# Side-chain swaps in a minibinder against a Rieske domain protein

The starting design is a 90-residue minibinder that lays its first helix against a Rieske domain-containing protein from an Acidobacteriota bacterium.

Target: MAGNYQELQAKMTWFKAATLDQLKERKKALVCIQGLDILIVYDSGTVHALENICSHEDASLFEGCIEGDDILCPLHSWRFNYKTGSCLTGDDFDLPVYKTKIVNNTIWVDVEE

Starting design: QRYRRISEYDIGPGVRRSFRVYVREDVSEKETNRIRKEARLIQRAARRAAAKKYPGMEGSEPYQREVFRLMREAFLELARRNPQVRVEIQ

Predicted complex (target, then binder):
């Protein structure tokens, strides 16, 4: 390996995900973009996007509770920082996070891996 | 040898087809987690590739067939490369 990564791709990877007004009201949204289940969380004027499927046993984090900077999985209360994807409950369970931007009232998510 | 189920991966919401992943009972937790992580990545990669082939058609029959085809190929390969792993198609 060492692989050769990786040419940067010039392809469009930004997708419309949600409206800011809806997200401010509901605090989180679940979207499917390019086959990815993405949880979007609003926090004090910023927007964060991460994998929705809990890495422990595949429950939907959208169904869980937000506590501060964390989202708690509804199945076994596994805890993830939604800004970084860090799992606070177990080692090696971190979730991917995605870049976001807000253009007018539209939230965009970059699904480039 | 006895096997235990460690995970199950569906093709998509409301679709009844899935892949169940098993490991031999003597497999360590660390190795189990490695296999589970790889299996999750298989599902994600298959769904992402199918979405690129059939944009905006998640839930359609062509999309679901493509996800299944890709998952089947990858899960069979996972089992081939890992003698401690078995996969069942539901």
């Amino acid at each position: 390996m060492a692989g050769n990564y990786q040419e940067l791709q010039a392809k469009m990877t930004w997708f419309k995900a949600a409206t800011l007004d809806q997200l401010k009201e509901r605090k989180k949204a679940l979207v499917c973009i390019q086959g990815l289940d993405i949880l979007i969380v609003y926090d004090s004027g910023t927007v964060h996007a991460l994998e929705n499927i809990c890495s422990h046993e595949d429950a939907s984090l959208f169904e869980g509770c937000i506590e501060g900077d964390d989202i708690l999985c509804p199945l076994h209360s596994w805890r993830f920082n939604y800004k970084t994807g860090s799992c606070l409950t177990g080692d090696d369970f971190d979730l991917p996070v995605y870049k976001t931007k807000i253009v007018n009232n539209t939230i965009w998510v970059d699904v480039e891996e | 040898q006895r096997y235990r189920r460690i995970s199950e991966y569906d093709i998509g919401p409301g679709v009844r087809r899935s892949f169940r992943v098993y490991v031999r009972e003597d497999v360590s937790e660390k190795e189990t987690n490695r296999i589970r992580k790889e299996a999750r990545l298989i599902q994600r990669a298959a769904r992402r590739a199918a979405a690129k082939k059939y944009p905006g058609m998640e839930g359609s029959e062509p999309y679901q067939r493509e996800v299944f085809r890709l998952m089947r190929e990858a899960f069979l390969e996972l089992a081939r490369r890992n003698p401690q792993v078995r996969v069942e198609i539901q």

Along that helix, binder Asn33, Lys37 and Arg40 meet target Phe93, Asp92 and Ile53, respectively. Binder Arg44, Arg47 and Arg48 form salt bridges with an acidic patch comprising target Asp37, Glu51 and Glu113, and binder Ala51 rests on target Gln34.

All structures and binding effects described here are computed, and none has been tested experimentally. Each mutant is compared with the template, the best design up to that point, and every swap is in the binder.

## Asp26Ser/Gln43Arg

Neither Asp26, in a loop, nor Gln43, on the first helix, holds a steady contact with the target. The mutant is predicted to bind much better and becomes the template. Ser26 stays out of contact, while Arg43 forms a salt bridge with target Asp58, and binder Glu58 now engages target Cys32 and Gln34. The added charge pair is a plausible cause, although the swaps are not tested separately.

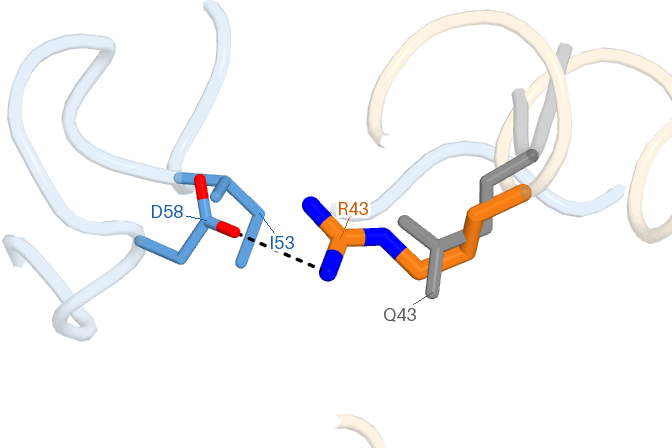
Gln43Arg near target Ile53 and Asp58, with the old side chain gray, the new one orange and target residues blue. In every panel, a dashed line is a polar contact in that particular model; some don't hold up in repeat predictions, and the text doesn't count them.

## Arg40Lys/Arg44Leu/Arg48Gln

In the template, Arg40 hydrogen-bonds to the backbone of target Ser55. Arg44 bonds with target Glu51 and Tyr98, and both it and Arg48 lie against target Leu36. Predicted affinity falls sharply, and the mutant cannot be placed reliably on the target. Removing three guanidinium groups and two positive charges probably leaves the helix poorly matched to this acidic surface.

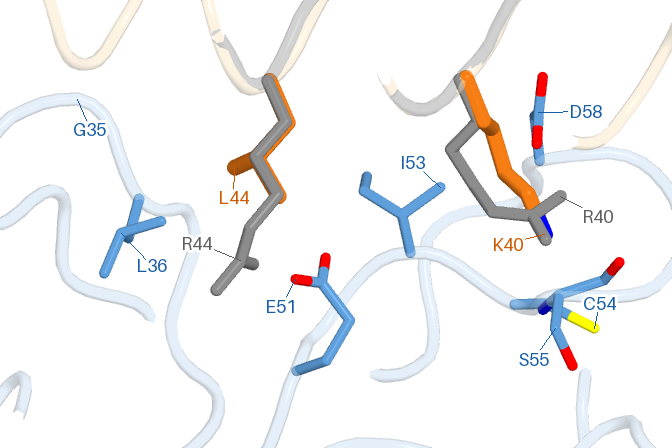
Arg40Lys and Arg44Leu laid onto the template's pose, near target Leu36, Glu51, Ile53 and Ser55.

## Ala51Val/Glu58Trp

Ala51 sits against target Gln34, while Glu58, in the following loop, touches target Cys32 and hydrogen-bonds to the backbone of Gln34 and Gly35. The pair is computed to be strongly unfavorable. Val51 still meets Gln34 and Trp58 covers Cys32 and Gly35, but the backbone bonds disappear, as does the Arg43 salt bridge. An indole cannot accept hydrogen bonds as a carboxylate does, which may explain part of the loss.

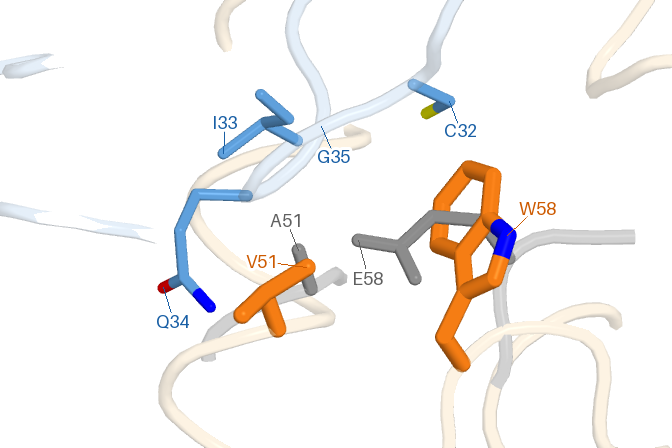
Glu58Trp and Ala51Val beside target Cys32, Ile33, Gln34 and Gly35.

## Asp10Pro/Arg40Trp/Tyr63Phe

Asp10, on the first strand, has no steady partner, Arg40 contacts target Ser55, and Tyr63, on the second helix, grazes target Gly35. Predicted binding is stronger, and all three swaps enter the template. Trp40 spreads over target Glu51, Ser55 and Pro96 and hydrogen-bonds to the backbone of Ile53 and Cys54. Binder Arg36 also gains a salt bridge with target Glu57. Since Pro10 and Phe63 only brush the target, the broad indole is the likeliest contributor, though its effect is not isolated.

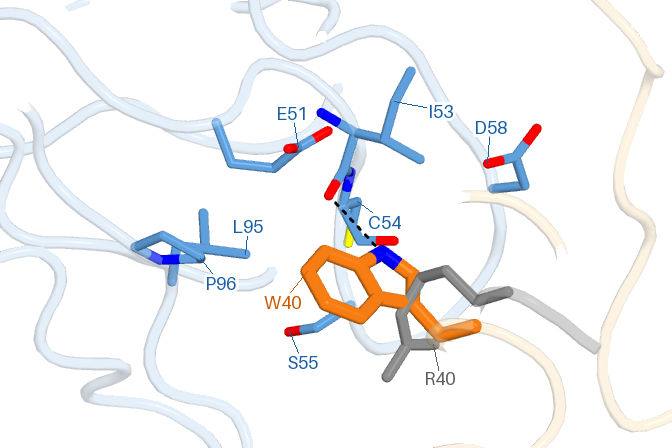
Arg40Trp among target Glu51, Ile53, Cys54, Ser55 and Pro96.

## Gly59Asp

Gly59 is a loop residue with no lasting target contact. Predicted affinity is essentially unchanged, and the template is kept. Asp59 finds no partner either, which suggests that this position has room for a side chain but gains nothing from this one.

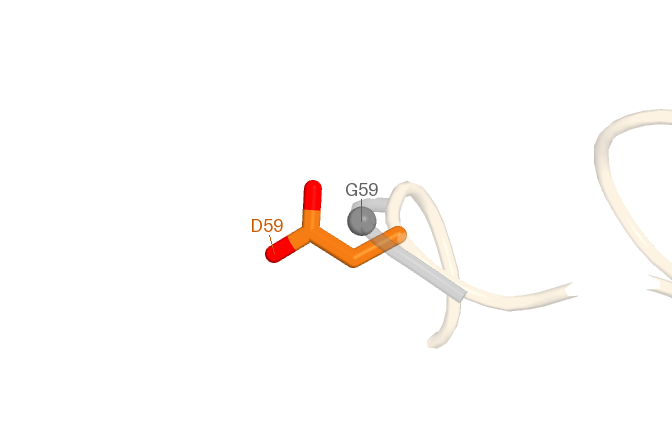
Gly59Asp, with no target residue near enough to draw.

## Lys37Pro/Arg43Leu

Lys37 hydrogen-bonds to the backbone of target Asp92, and Arg43 now bridges target Asp37 and Asp58. The mutant is predicted to bind far more weakly. Pro37 rests on target Phe93 and Leu43 only skims Ile53 and Asp58, so the hydrogen bond and both salt bridges are gone. Proline may also distort the helix, since it lacks a backbone NH.

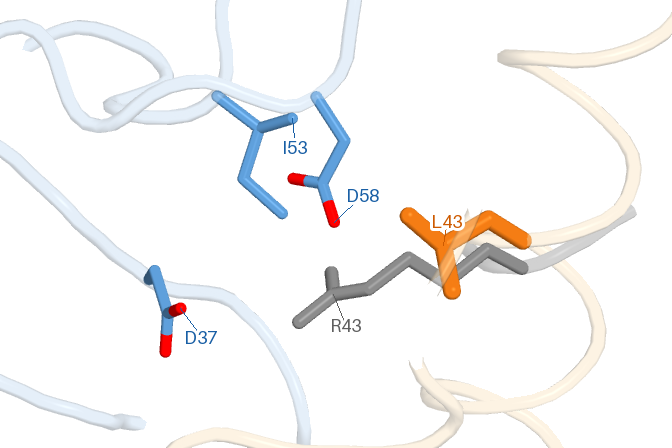
Arg43Leu near target Asp37, Ile53 and Asp58.

## Ile6Gln/Ala51Phe

Ile6, on the first strand, lightly touches target Glu57, and Ala51 lies against target Gln34. This combination is computed to be unfavorable. Both new residues keep the same partners, while Trp40 loses its bond to target Cys54. The contacts offer no clear explanation, though the phenyl ring may be too bulky for its site.

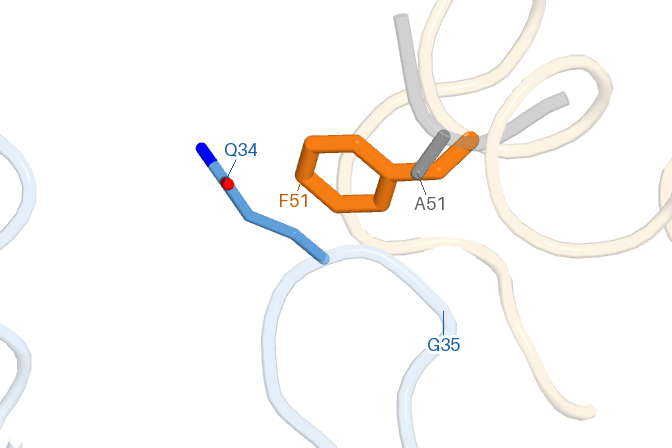
Ala51Phe beside target Gln34 and Gly35.

## Trp40Met/Glu58Asp

Trp40 covers the patch around target Ser55 and Pro96, and Glu58 holds the backbone of target Gln34 and Gly35. Predicted binding is much weaker, with no dependable binding pose. Methionine lacks the flat ring and its NH donor, and aspartate keeps the charge but is one carbon shorter. Either loss could be responsible.

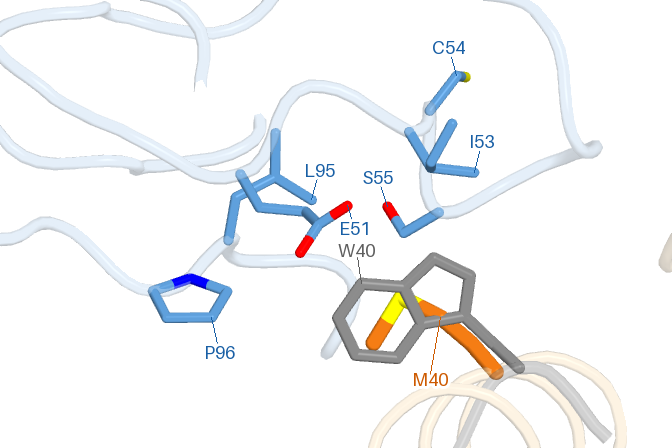
Trp40Met among target Glu51, Ile53, Ser55 and Pro96.

## Pro13Ala/Asn33Leu/Lys37Tyr

Pro13, in a loop, grazes target Asp37, Asn33 leans on target Phe93, and Lys37 bonds to the backbone of target Asp92. The mutant is predicted to bind much worse. Ala13 falls out of contact, Leu33 stays on Phe93, and Tyr37 lies against Ser55 and Phe93 without the Asp92 bond. The added packing apparently does not make up for losing the lysine or the rigid loop proline.

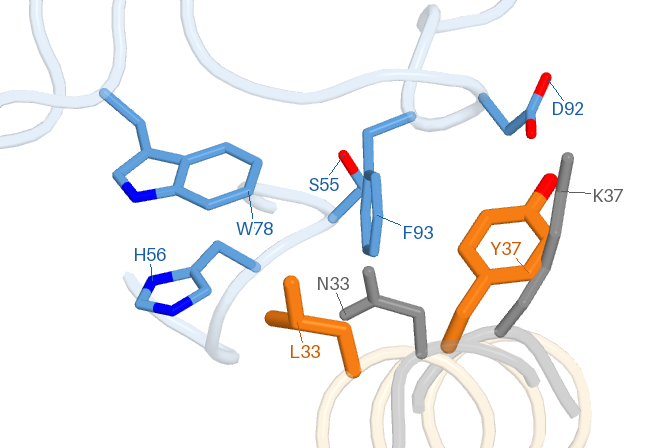
Lys37Tyr and Asn33Leu near target Ser55, Asp92 and Phe93.

## Glu8Asn

Glu8, on the first strand, makes only glancing contact with target Asp58. The swap is computed to be about neutral and is not carried forward. Asn8 is just as peripheral, so any repulsion between the two acids is probably small.

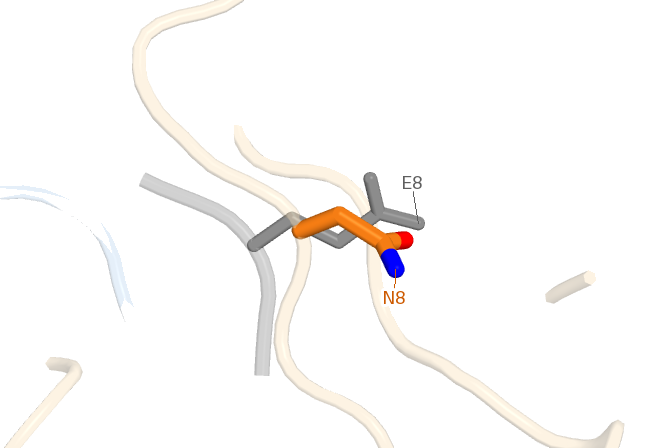
Glu8Asn, with no target residue close enough to be shown.

## Gln1Val/Asn33Leu/Arg43Met

Gln1 has no steady target contact, Asn33 touches target Phe93, and Arg43 pairs with target Asp37 and Asp58. Predicted affinity drops steeply. Val1 remains unengaged and Leu33 keeps Phe93, while Met43 settles on target Ile53 without either salt bridge. As with Leu43, a neutral side chain seems ill suited between two aspartates, although Leu33 also recurs from an earlier unfavorable mutant and may share responsibility.

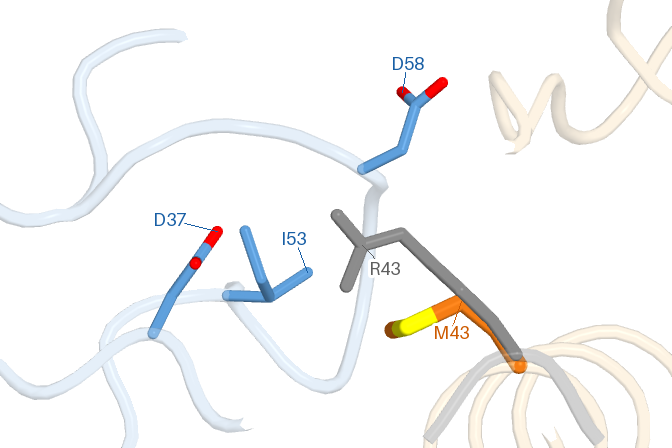
Arg43Met near target Asp37, Ile53 and Asp58.

## Gly14Ala

Gly14 lies in a loop and makes no stable contact with the target. The mutant is predicted to bind more tightly and becomes the template. Ala14 has no steady partner either. Elsewhere, binder Ser7 gains a hydrogen bond to target Asp58, while Arg43 loses its bridge to that residue and Trp40 its bond to target Cys54. These exchanges do not clearly explain the gain, which might instead come from a stiffer loop.

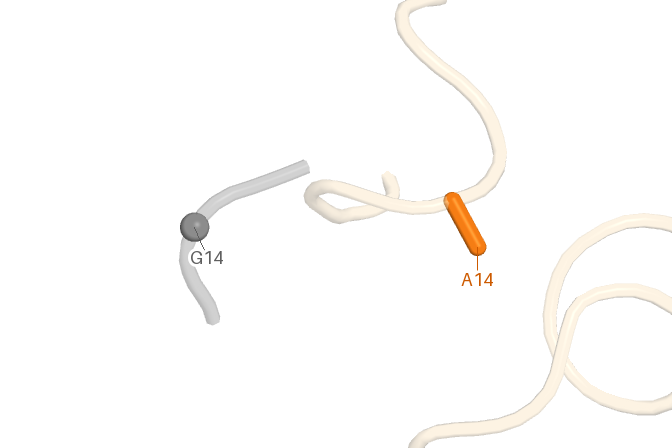
Gly14Ala, with the old binder laid onto the new pose and no target residue close enough to draw.

## Arg48Asp/Glu58Val

Arg48 lies on target Leu36 and hydrogen-bonds to the backbone of Gln34, while Glu58 bonds to the same target loop. The swaps are computed to be highly unfavorable, and the binder's position becomes uncertain. Asp48 would bring negative charge toward an acidic surface, and the valine side chain cannot form hydrogen bonds, so both holds on this loop are probably lost.

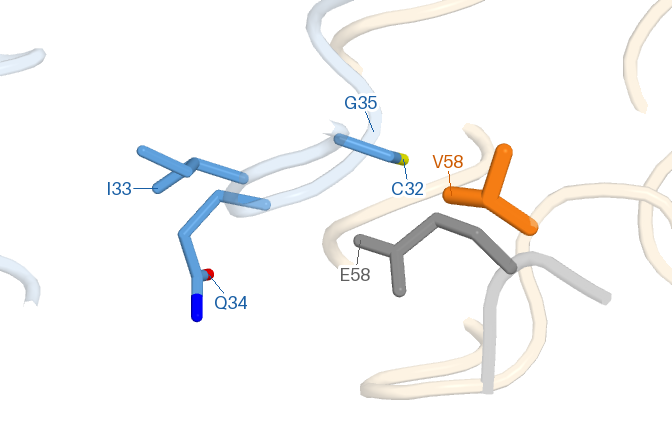
Glu58Val beside target Cys32, Ile33, Gln34 and Gly35.

## Arg36His/Trp40Glu

Arg36 lies against target His56 and forms a salt bridge with Glu57, and Trp40 spans target Glu51, Ser55 and Pro96. The mutant is predicted to bind far worse. His36 makes only slight contacts, and Glu40 sits close to the like-charged target Asp58. Repulsion likely compounds the loss of the ring and the salt bridge.

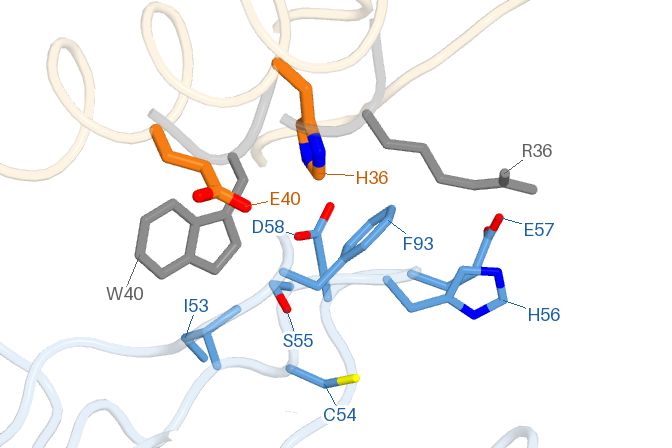
Trp40Glu and Arg36His near target Ser55, His56, Glu57 and Asp58.

## Arg48Pro/Ala51Gly/Glu58Leu

Arg48, Ala51 and Glu58 all contact target Gln34, within the stretch from Cys32 to Leu36. Predicted binding weakens greatly, and no reliable pose emerges. Proline and glycine both tend to destabilize a helix, and leucine cannot replace the hydrogen bonds of glutamate, so several causes may overlap.

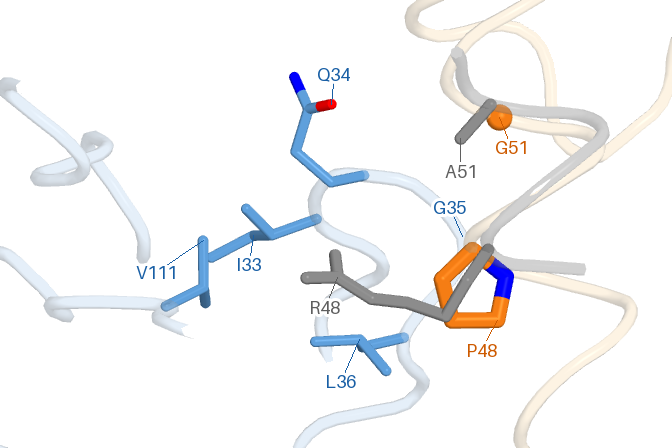
Arg48Pro and Ala51Gly near target Gln34, Gly35, Leu36 and Val111.

## Tyr9Val/Arg44Trp

Tyr9, on the first strand, rests on target Asp58 and hydrogen-bonds to it. Arg44 forms a salt bridge with target Glu51 and a hydrogen bond with Tyr98. Predicted affinity falls substantially. Val9 hardly reaches Asp58, Ser7 loses its bond there too, and Trp44 simply lies against target Leu36. Hydrophobic contact appears to be a poor substitute for these polar pairings.

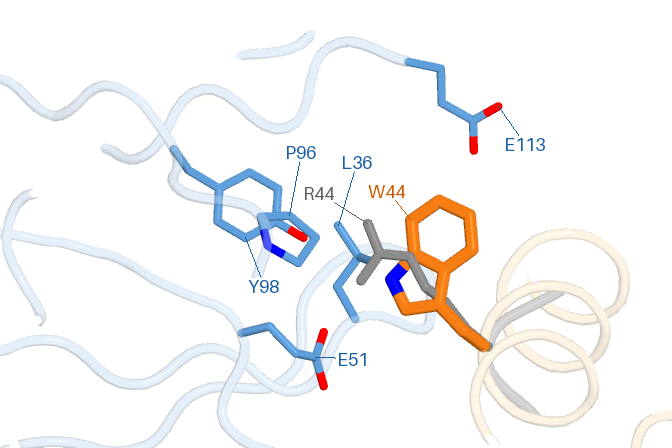
Arg44Trp among target Leu36, Glu51, Tyr98 and Glu113.

## The final design and what the target favors

The best design carries Asp10Pro/Gly14Ala/Asp26Ser/Arg40Trp/Gln43Arg/Tyr63Phe. It is predicted to bind much more tightly than the starting design, and its interface is modeled with confidence.

Final design: QRYRRISEYPIGPAVRRSFRVYVRESVSEKETNRIRKEAWLIRRAARRAAAKKYPGMEGSEPFQREVFRLMREAFLELARRNPQVRVEIQ

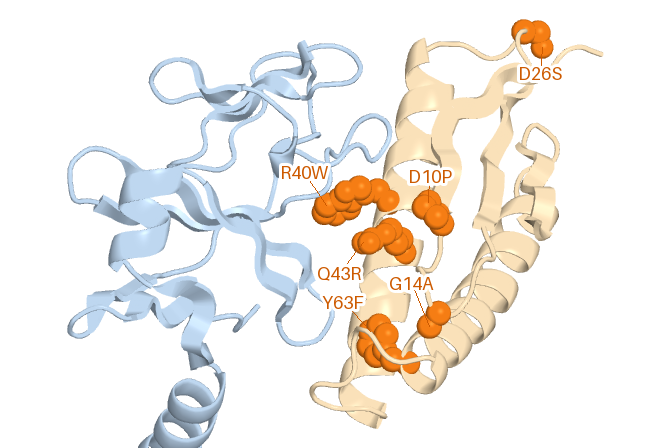
The final complex, with the target pale blue, the binder pale orange and side chains that differ from the start as orange spheres.

The predictions favor a positively charged helix with one large aromatic residue near its middle. Binder Trp40 covers target Glu51, Ser55 and Pro96 and bonds to the Ile53 backbone. Around it, arginines pair with target acids: Arg36 with Glu57, Arg43 and Arg47 with Asp37, and Arg44 with Glu51. Binder Lys37 supplies a donor for the backbone of target Asp92.

At one edge, the target's Gln34–Gly35 backbone appears to suit long polar side chains, provided by binder Arg47, Arg48 and Glu58, with a small residue at binder position 51. At the other, target Asp58 takes hydrogen bonds from the hydroxyl-bearing binder residues Ser7 and Tyr9.

Most swaps are made in groups, so these preferences for individual positions are inferences. Taken together, the predictions argue against acids at binder positions 40 and 48, hydrophobic replacements for Lys37, Arg43 or Arg44, shorter or nonpolar replacements for Glu58, and proline or glycine within the binding helix.